A phenylalanine on a helix of LytR, a sensory transduction protein from Streptococcus agalactiae serotype V, offers a binder an oily ring with glutamates close by. The binder here is a 72-residue minibinder. Nobody has measured its binding: every structure and outcome below comes from a model that predicts structures.

Target sequence: MKILILDDEMFARQELSFLVEHSQEVDNPEIFQAEDISEAEKILFRQQIDLIFLDISLSEENGFTLANQLSQLAHPPLVVFATAYDNYAVKAFESNAVDYIMKPFEQQRVDMALSKVKKLSQLTTASDVEQAIPKKASVELLTLTLSDRSVVVKMQDIVAASVEDGELTVSTVQKTYTIRKTLNWFKSRAVAPYFLQIHRNTVINLEMIEEIQPWFNHTLLLIMSNGEKFPVGRSYLKDLNEHLTM

Starting binder sequence: DEDFDFLFNKELFTKKMTKIFLKAGYKNPTFQEIKIKILFKALKKAKSKKERIELVKRFIKYFAKYGKRKNQ

Computed backbone of the complex, before any changes:
Amino acid sequence: MKILILDDEMFARQELSFLVEHSQEVDNPEIFQAEDISEAEKILFRQQIDLIFLDISLSEENGFTLANQLSQLAHPPLVVFATAYDNYAVKAFESNAVDYIMKPFEQQRVDMALSKVKKLSQLTTASDVEQAIPKKASVELLTLTLSDRSVVVKMQDIVAASVEDGELTVSTVQKTYTIRKTLNWFKSRAVAPYFLQIHRNTVINLEMIEEIQPWFNHTLLLIMSNGEKFPVGRSYLKDLNEHLTM
Amino acid sequence: DEDFDFLFNKELFTKKMTKIFLKAGYKNPTFQEIKIKILFKALKKAKSKKERIELVKRFIKYFAKYGKRKNQ
Repeated sequence: MKILILDDEMFARQELSFLVEHSQEVDNPEIFQAEDISEAEKILFRQQIDLIFLDISLSEENGFTLANQLSQLAHPPLVVFATAYDNYAVKAFESNAVDYIMKPFEQQRVDMALSKVKKLSQLTTASDVEQAIPKKASVELLTLTLSDRSVVVKMQDIVAASVEDGELTVSTVQKTYTIRKTLNWFKSRAVAPYFLQIHRNTVINLEMIEEIQPWFNHTLLLIMSNGEKFPVGRSYLKDLNEHLTM
Repeated sequence: DEDFDFLFNKELFTKKMTKIFLKAGYKNPTFQEIKIKILFKALKKAKSKKERIELVKRFIKYFAKYGKRKNQ
């Protein structure tokens, strides 16, 4: 597996290189390091890179340029963001990212990211891709960090996120995940036009609304595509009605 | 110069680095040990005292930059 580490901080590159070399999730990795985009482009031109660890601070201003160049490759690398930021700057670069890891890096988090890369790489290489199966889709991803692992979910598959008793429940079409985060954490990480807050403690996916019913006190009840039901808070009705063109 | 006398004594160096990590909020001994190993690997490649001092300064600056943020 050919891995590129793009980060202007020497010890960030040294940390990642060390932790990747000591991970059981990869065998004999070939690691390339770059301190700027120009050096990274030279490596990408000469090598078929399977995975890039990309520093967010480099990509905030020039990330779209590098992302466009990566998307034009015959075999675009999988992307893991390396970040000093826990939520805010990452929103601009979440598309197509497999995972996010925080500086300074920890072995367990690097191992989790590499495990996801290995799983995704096997899916794309193990299948004899039929012409009817799309080779690439632009999909916005959200990483949920559980106590024992990280889970990558497609943001468009999230039905709702709600907080109760200090725990955030994120419901998807497949599974429900509970993490110790706030609704504001979710809103800052999952930025998309189809998410709308409909209650103090609840954000829903507008595209996953299946039915709208009258509810107590001239409010509304939303029935989601997965059968979940969410009451709309009175102060949120105006904003919801504007989005529903009613 | 006297801030870097520890470069000549591995035990003193380790004690000094441990204090720096604690001040930056990195209290996990296993985390500290791994990061010190990474610094030692870089120091073995250094060819002069000046280069070794610069590497240690960069190392301290890097971990100090992120320590306070992680406590949030």

The ring belongs to target Phe11, and the binder's third and fourth helices surround it with Ile38, Leu39, Ala42, Arg58, Phe59 and Tyr62. Binder lysines pair with target Glu9, Glu15, Glu21 and Glu106, while binder Tyr26, Phe31 and Phe63 rest against target Pro104. Each variant is built on the running best, initially this starting design, and compared with it.

The substitutions I38M, F59V and R69L make binding far less likely, by the model, and are dropped. Beforehand, binder Ile38 lies against target Phe11, Gln14, Glu15 and Phe18, binder Phe59 also meets Phe11, and binder Arg69 grazes target Ala84 and Tyr85. The variant has no reliable placement. Reshaping the nonpolar surface around Phe11 is a plausible cause, though no single substitution can be blamed.

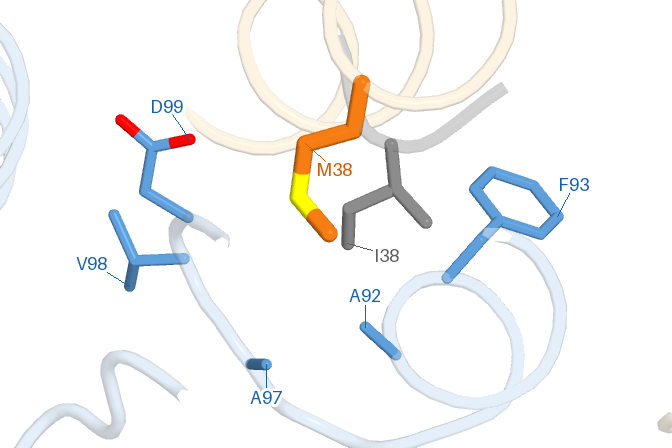
I38M with the old binder laid onto the new pose, showing the old side chain in gray, the new in orange, and target Ala92, Phe93, Ala97, Val98 and Asp99 in blue. Here and below, any dashes link polar atoms that lie close in one sampled model; a bond that most other predictions lack is treated as absent in the text.

With K10E, K35R and F63Y, the modelled likelihood of binding is about unchanged, so the starting design stays. Binder position 10 makes no lasting contact. Binder Arg35 keeps the lysine's salt bridge to target Glu15 and hydrogen bond to the Phe105 backbone, and reaches Pro104. The hydroxyl of binder Tyr63 also bonds to Glu15. Other polar contacts appear, but some packing on target Phe11, Phe18 and Pro104 goes, perhaps cancelling the gains.

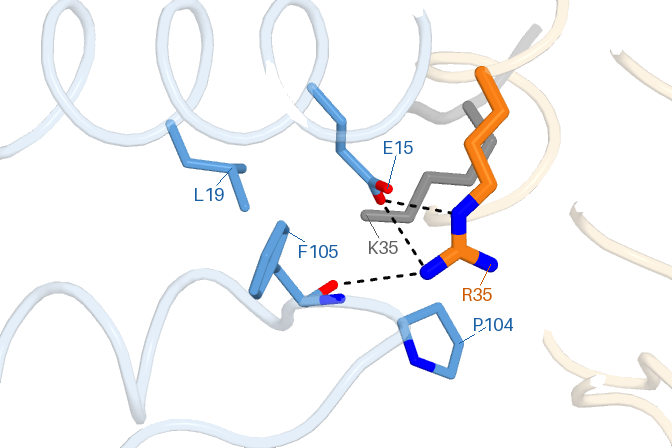
K35R beside target Glu15, Leu19, Pro104 and Phe105.

A variant carrying I34T, K35R and R58I is far more likely to bind, by the model, and becomes the running best. All three positions keep their target partners: Phe18 for Thr34, Glu15 and Phe105 for Arg35, and Phe11 for Ile58. The contacts therefore do not explain so large a gain. One possibility is that the Phe11 ring is better suited by a compact hydrocarbon than by a flexible, charged arginine.

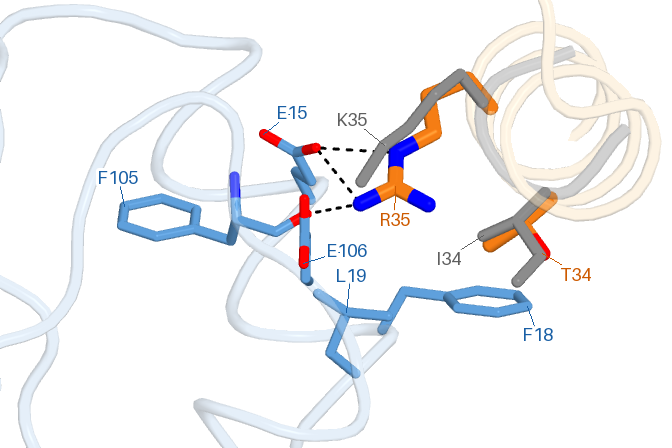
K35R and I34T with target Glu15, Phe18, Leu19, Phe105 and Glu106.

Combining R35K, F63Y and K70I sharply lowers the predicted chance of binding, and the variant is set aside. In the running best, binder Arg35 holds target Glu15 and Phe105, binder Phe63 touches Glu15 and Pro104, and binder Lys70 lies against Pro104. The model cannot place the variant with confidence. Both Lys35 and Tyr63 are tolerated in earlier designs, so the cause may be Ile70 or the combination.

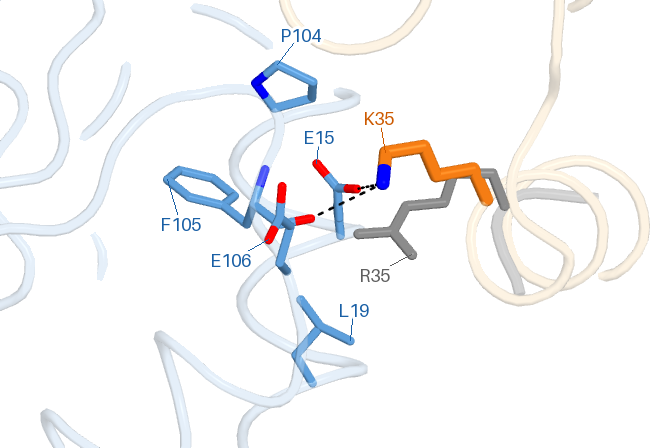
R35K among target Glu15, Leu19, Pro104, Phe105 and Glu106.

K41R and L55I give a design that the model finds more likely to bind, and both are carried forward. Binder Lys41 has no stable partner in the preceding design, whereas Arg41 lies on target Phe18 and forms a salt bridge with Glu21. Arginine's flat, charged tip suits a spot where a ring and an acid sit together. Binder Ile55 keeps the leucine's contact with target Met10 and adds Phe11. Either substitution, or both, could be responsible.

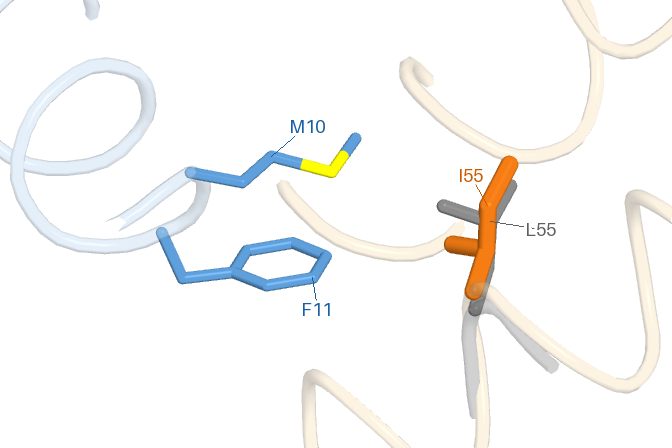
L55I next to target Met10 and Phe11.

After E54D and K70I, predicted binding is about as likely as before, and neither is kept. Binder position 54 engages the target with neither acid. At position 70, the binder trades a salt bridge with target Glu106 for nonpolar contact with Pro104, apparently an even exchange. This argues against K70I alone causing the earlier drop.

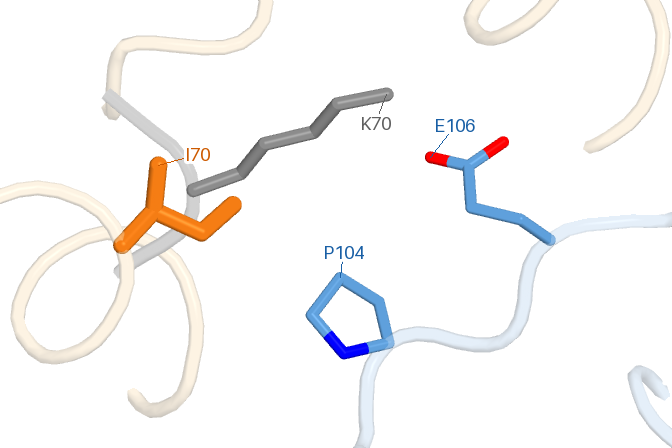
K70I near target Pro104 and Glu106.

The pair Y26W and I38K leaves the binder much less likely to bind, by the model, and is discarded. Binder Tyr26, in a loop, had rested on target Pro104, and binder Ile38 had spanned target Phe11 and Phe18. No trustworthy arrangement emerges for the variant. Burying a lysine's charge between those rings is probably costly, even with Glu15 nearby, although the bulkier tryptophan may contribute.

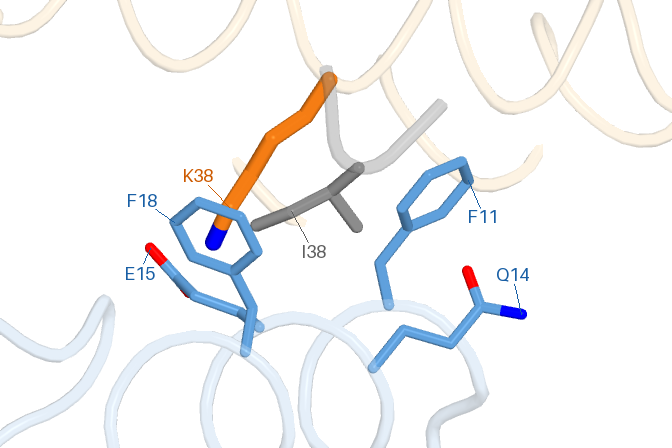
I38K with target Phe11, Gln14, Glu15 and Phe18.

F8D, N28D and K50Q make little difference to the modelled chance of binding, so the running best stands. None of these binder positions touches the target consistently, before or after, which may explain why a shift toward negative charge is tolerated.

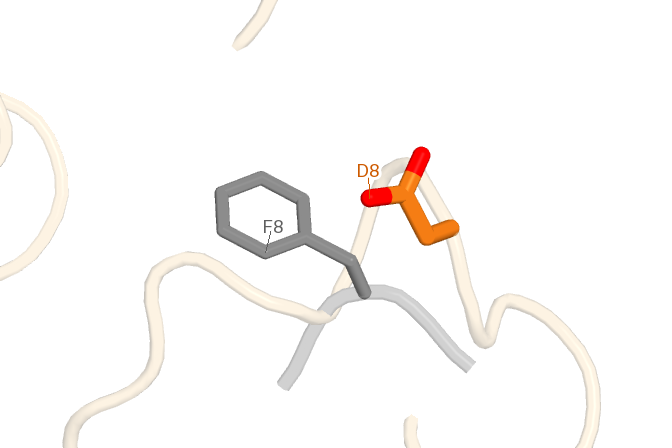
F8D, with no target residue close enough to be drawn.

When N28D comes with Y66Q, the model judges binding less likely, and the variant is not kept. Binder Tyr66 hydrogen-bonds to target Glu9 and lies against Ala84, Lys103 and Pro104, whereas glutamine only brushes them. Since N28D is away from the interface and tolerated in the previous variant, losing the tyrosine is the likelier cause. Glutamine can form hydrogen bonds but lacks a broad ring to cover these loops.

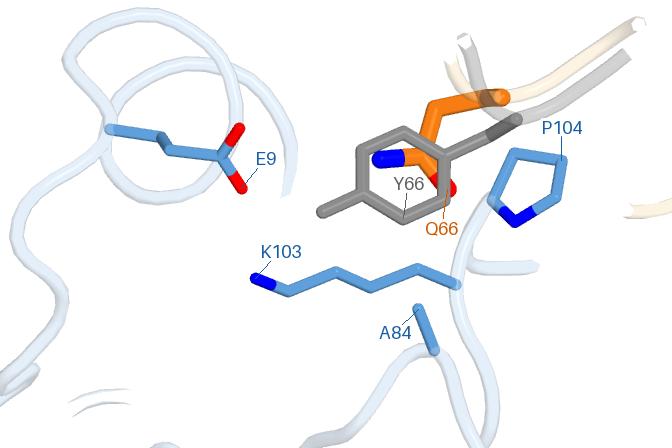
Y66Q facing target Glu9, Ala84, Lys103 and Pro104.

Introducing Y62H and R69F makes the design far less likely to bind in the model, and both are rejected. Binder Tyr62 had covered target Glu9, Phe11 and Ala12 while hydrogen-bonding to Glu15, and binder Arg69 had bonded to the target's Ala84 backbone. The variant's position is too uncertain to read contacts from. Histidine's shorter reach and phenylalanine's inability to donate a side-chain hydrogen bond could each matter.

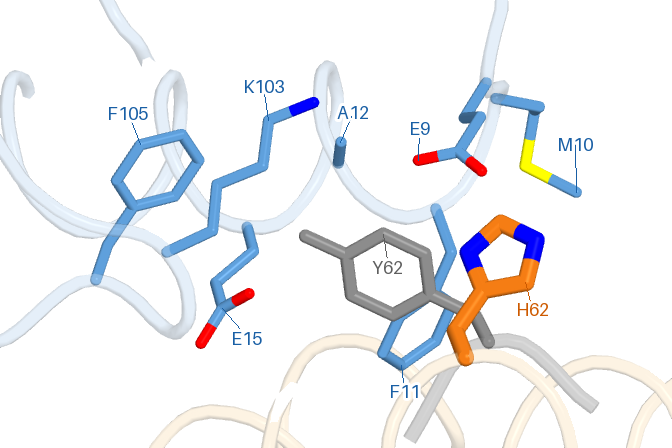
Y62H with target residues including Glu9, Phe11, Ala12 and Glu15.

A42V together with F63Y raises the predicted likelihood of binding, giving a new running best. Binder Val42, larger than alanine, keeps target Phe11 and extends to Gln14. Binder Tyr63 adds a hydrogen bond to target Glu15 and contact with Pro104, while binder Tyr62 gives up its own bond to Glu15. Earlier variants containing F63Y show no gain, so the benefit may come from fuller packing by valine, or from tyrosine in this new setting.

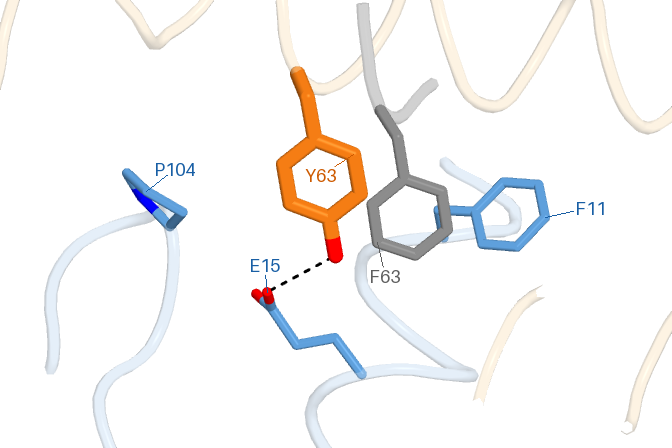
F63Y alongside target Phe11, Glu15 and Pro104.

A variant with K15E, F21L and Y26F is roughly as likely to bind as the running best, by the model, and does not replace it. Binder positions 15 and 21, in the second helix, have no regular target partner. Binder Phe26 sits on target Pro104 as the tyrosine does, suggesting that the hydroxyl is dispensable here.

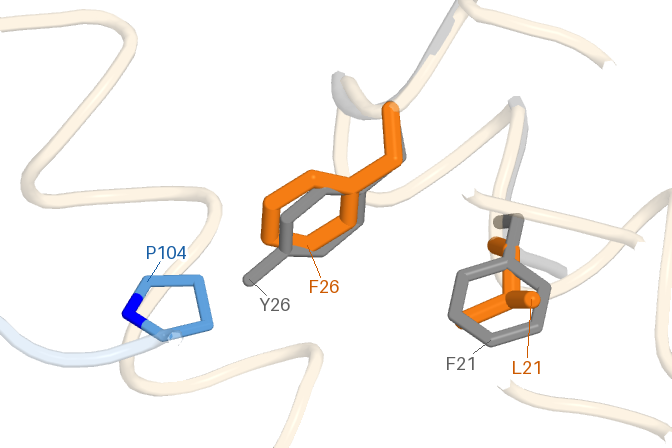
Y26F and F21L, shown with target Pro104.

For K37Q and K45E, the predicted chance of binding holds level, and neither is adopted. Both lysines lie on the binder's third helix without steadily engaging the target. Binder Gln37 merely skims target Phe18 and binder Glu45 finds no partner, so even an interface helix seems to have positions to spare.

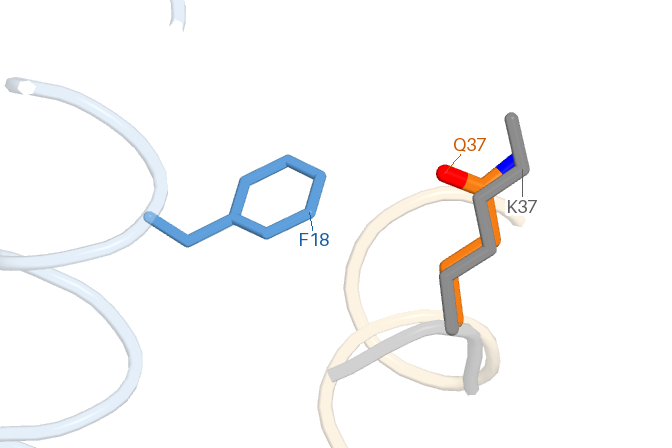
K37Q beside target Phe18.

With I38R, I55G and K70V, binding becomes far less likely according to the model, and the running best is retained. The substitutions remove two binder isoleucines that touch target Phe11 and a lysine that only grazes Pro104, and no dependable complex results. Arginine brings charge to a largely nonpolar spot, while glycine removes a side chain and tends to loosen helices. Methionine, lysine and arginine at binder position 38 all accompany large losses, which suggests that isoleucine's branched shape matters as well as its oiliness, although none is tested alone.

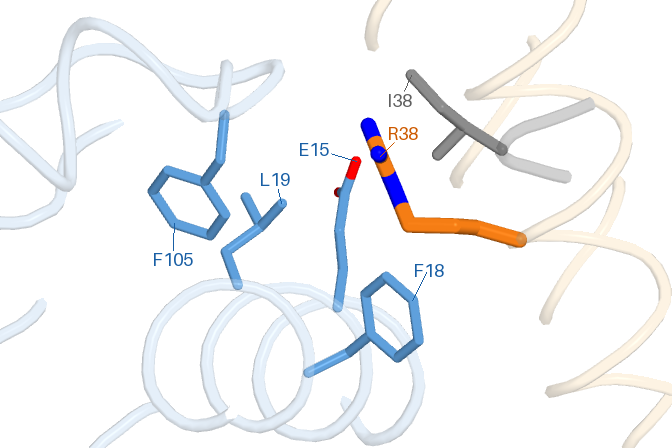
I38R with the old binder laid onto the new pose, near target Glu15, Phe18, Leu19 and Phe105.

K15E and N28D leave the modelled prospect of binding essentially where it was, and are not taken up. Neither binder position holds the target before or after. Binder Arg69 picks up contacts with target Tyr85 and the Lys103 backbone, without evident benefit.

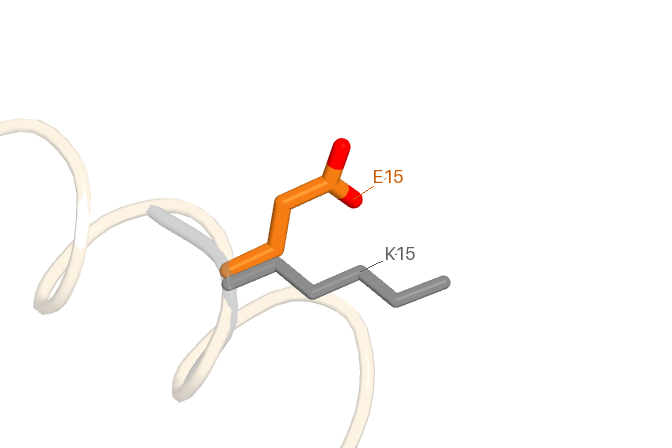
K15E, with no target residue near enough to appear.

The overall best design carries I34T, K35R, K41R, A42V, L55I, R58I and F63Y. By the model, it is far more likely to bind than the starting design, and its interface is predicted with confidence.

Final binder sequence: DEDFDFLFNKELFTKKMTKIFLKAGYKNPTFQETRIKILFRVLKKAKSKKERIEIVKIFIKYYAKYGKRKNQ

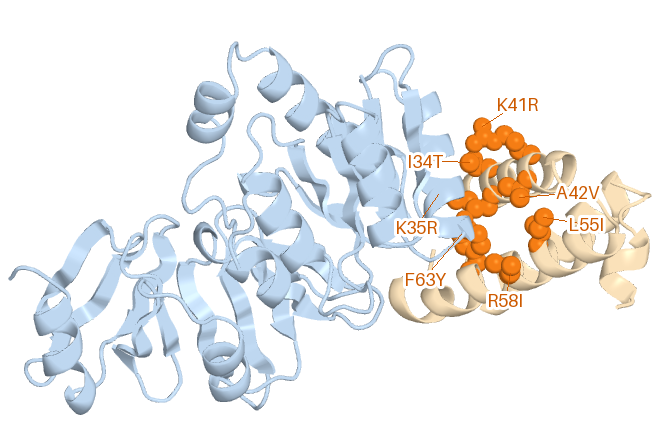
The whole final complex, with the target in pale blue, the binder in pale orange and the side chains that differ from the start as orange spheres.

The predictions favor a nonpolar cradle for target Phe11, built from binder Ile38, Leu39, Val42, Ile55, Ile58, Phe59 and Tyr62. Around it they favor positive side chains for the target's acids: binder Arg35 for Glu15, Arg41 for Glu21 and Lys65 for Glu9. Tyrosines at binder positions 63 and 66 combine ring packing on target Pro104 with hydrogen bonds to Glu15 and Glu9, respectively. Aromatic rings at binder positions 26 and 31 also cover Pro104, while binder Thr34, Ile38 and Arg41 meet target Phe18.

Because the substitutions come in groups, the cautions are inferences. The predictions disfavor long or charged replacements for binder Ile38, smaller side chains around target Phe11, and giving up binder Tyr62 or Tyr66. Changing charges away from the interface brings little predicted gain or loss.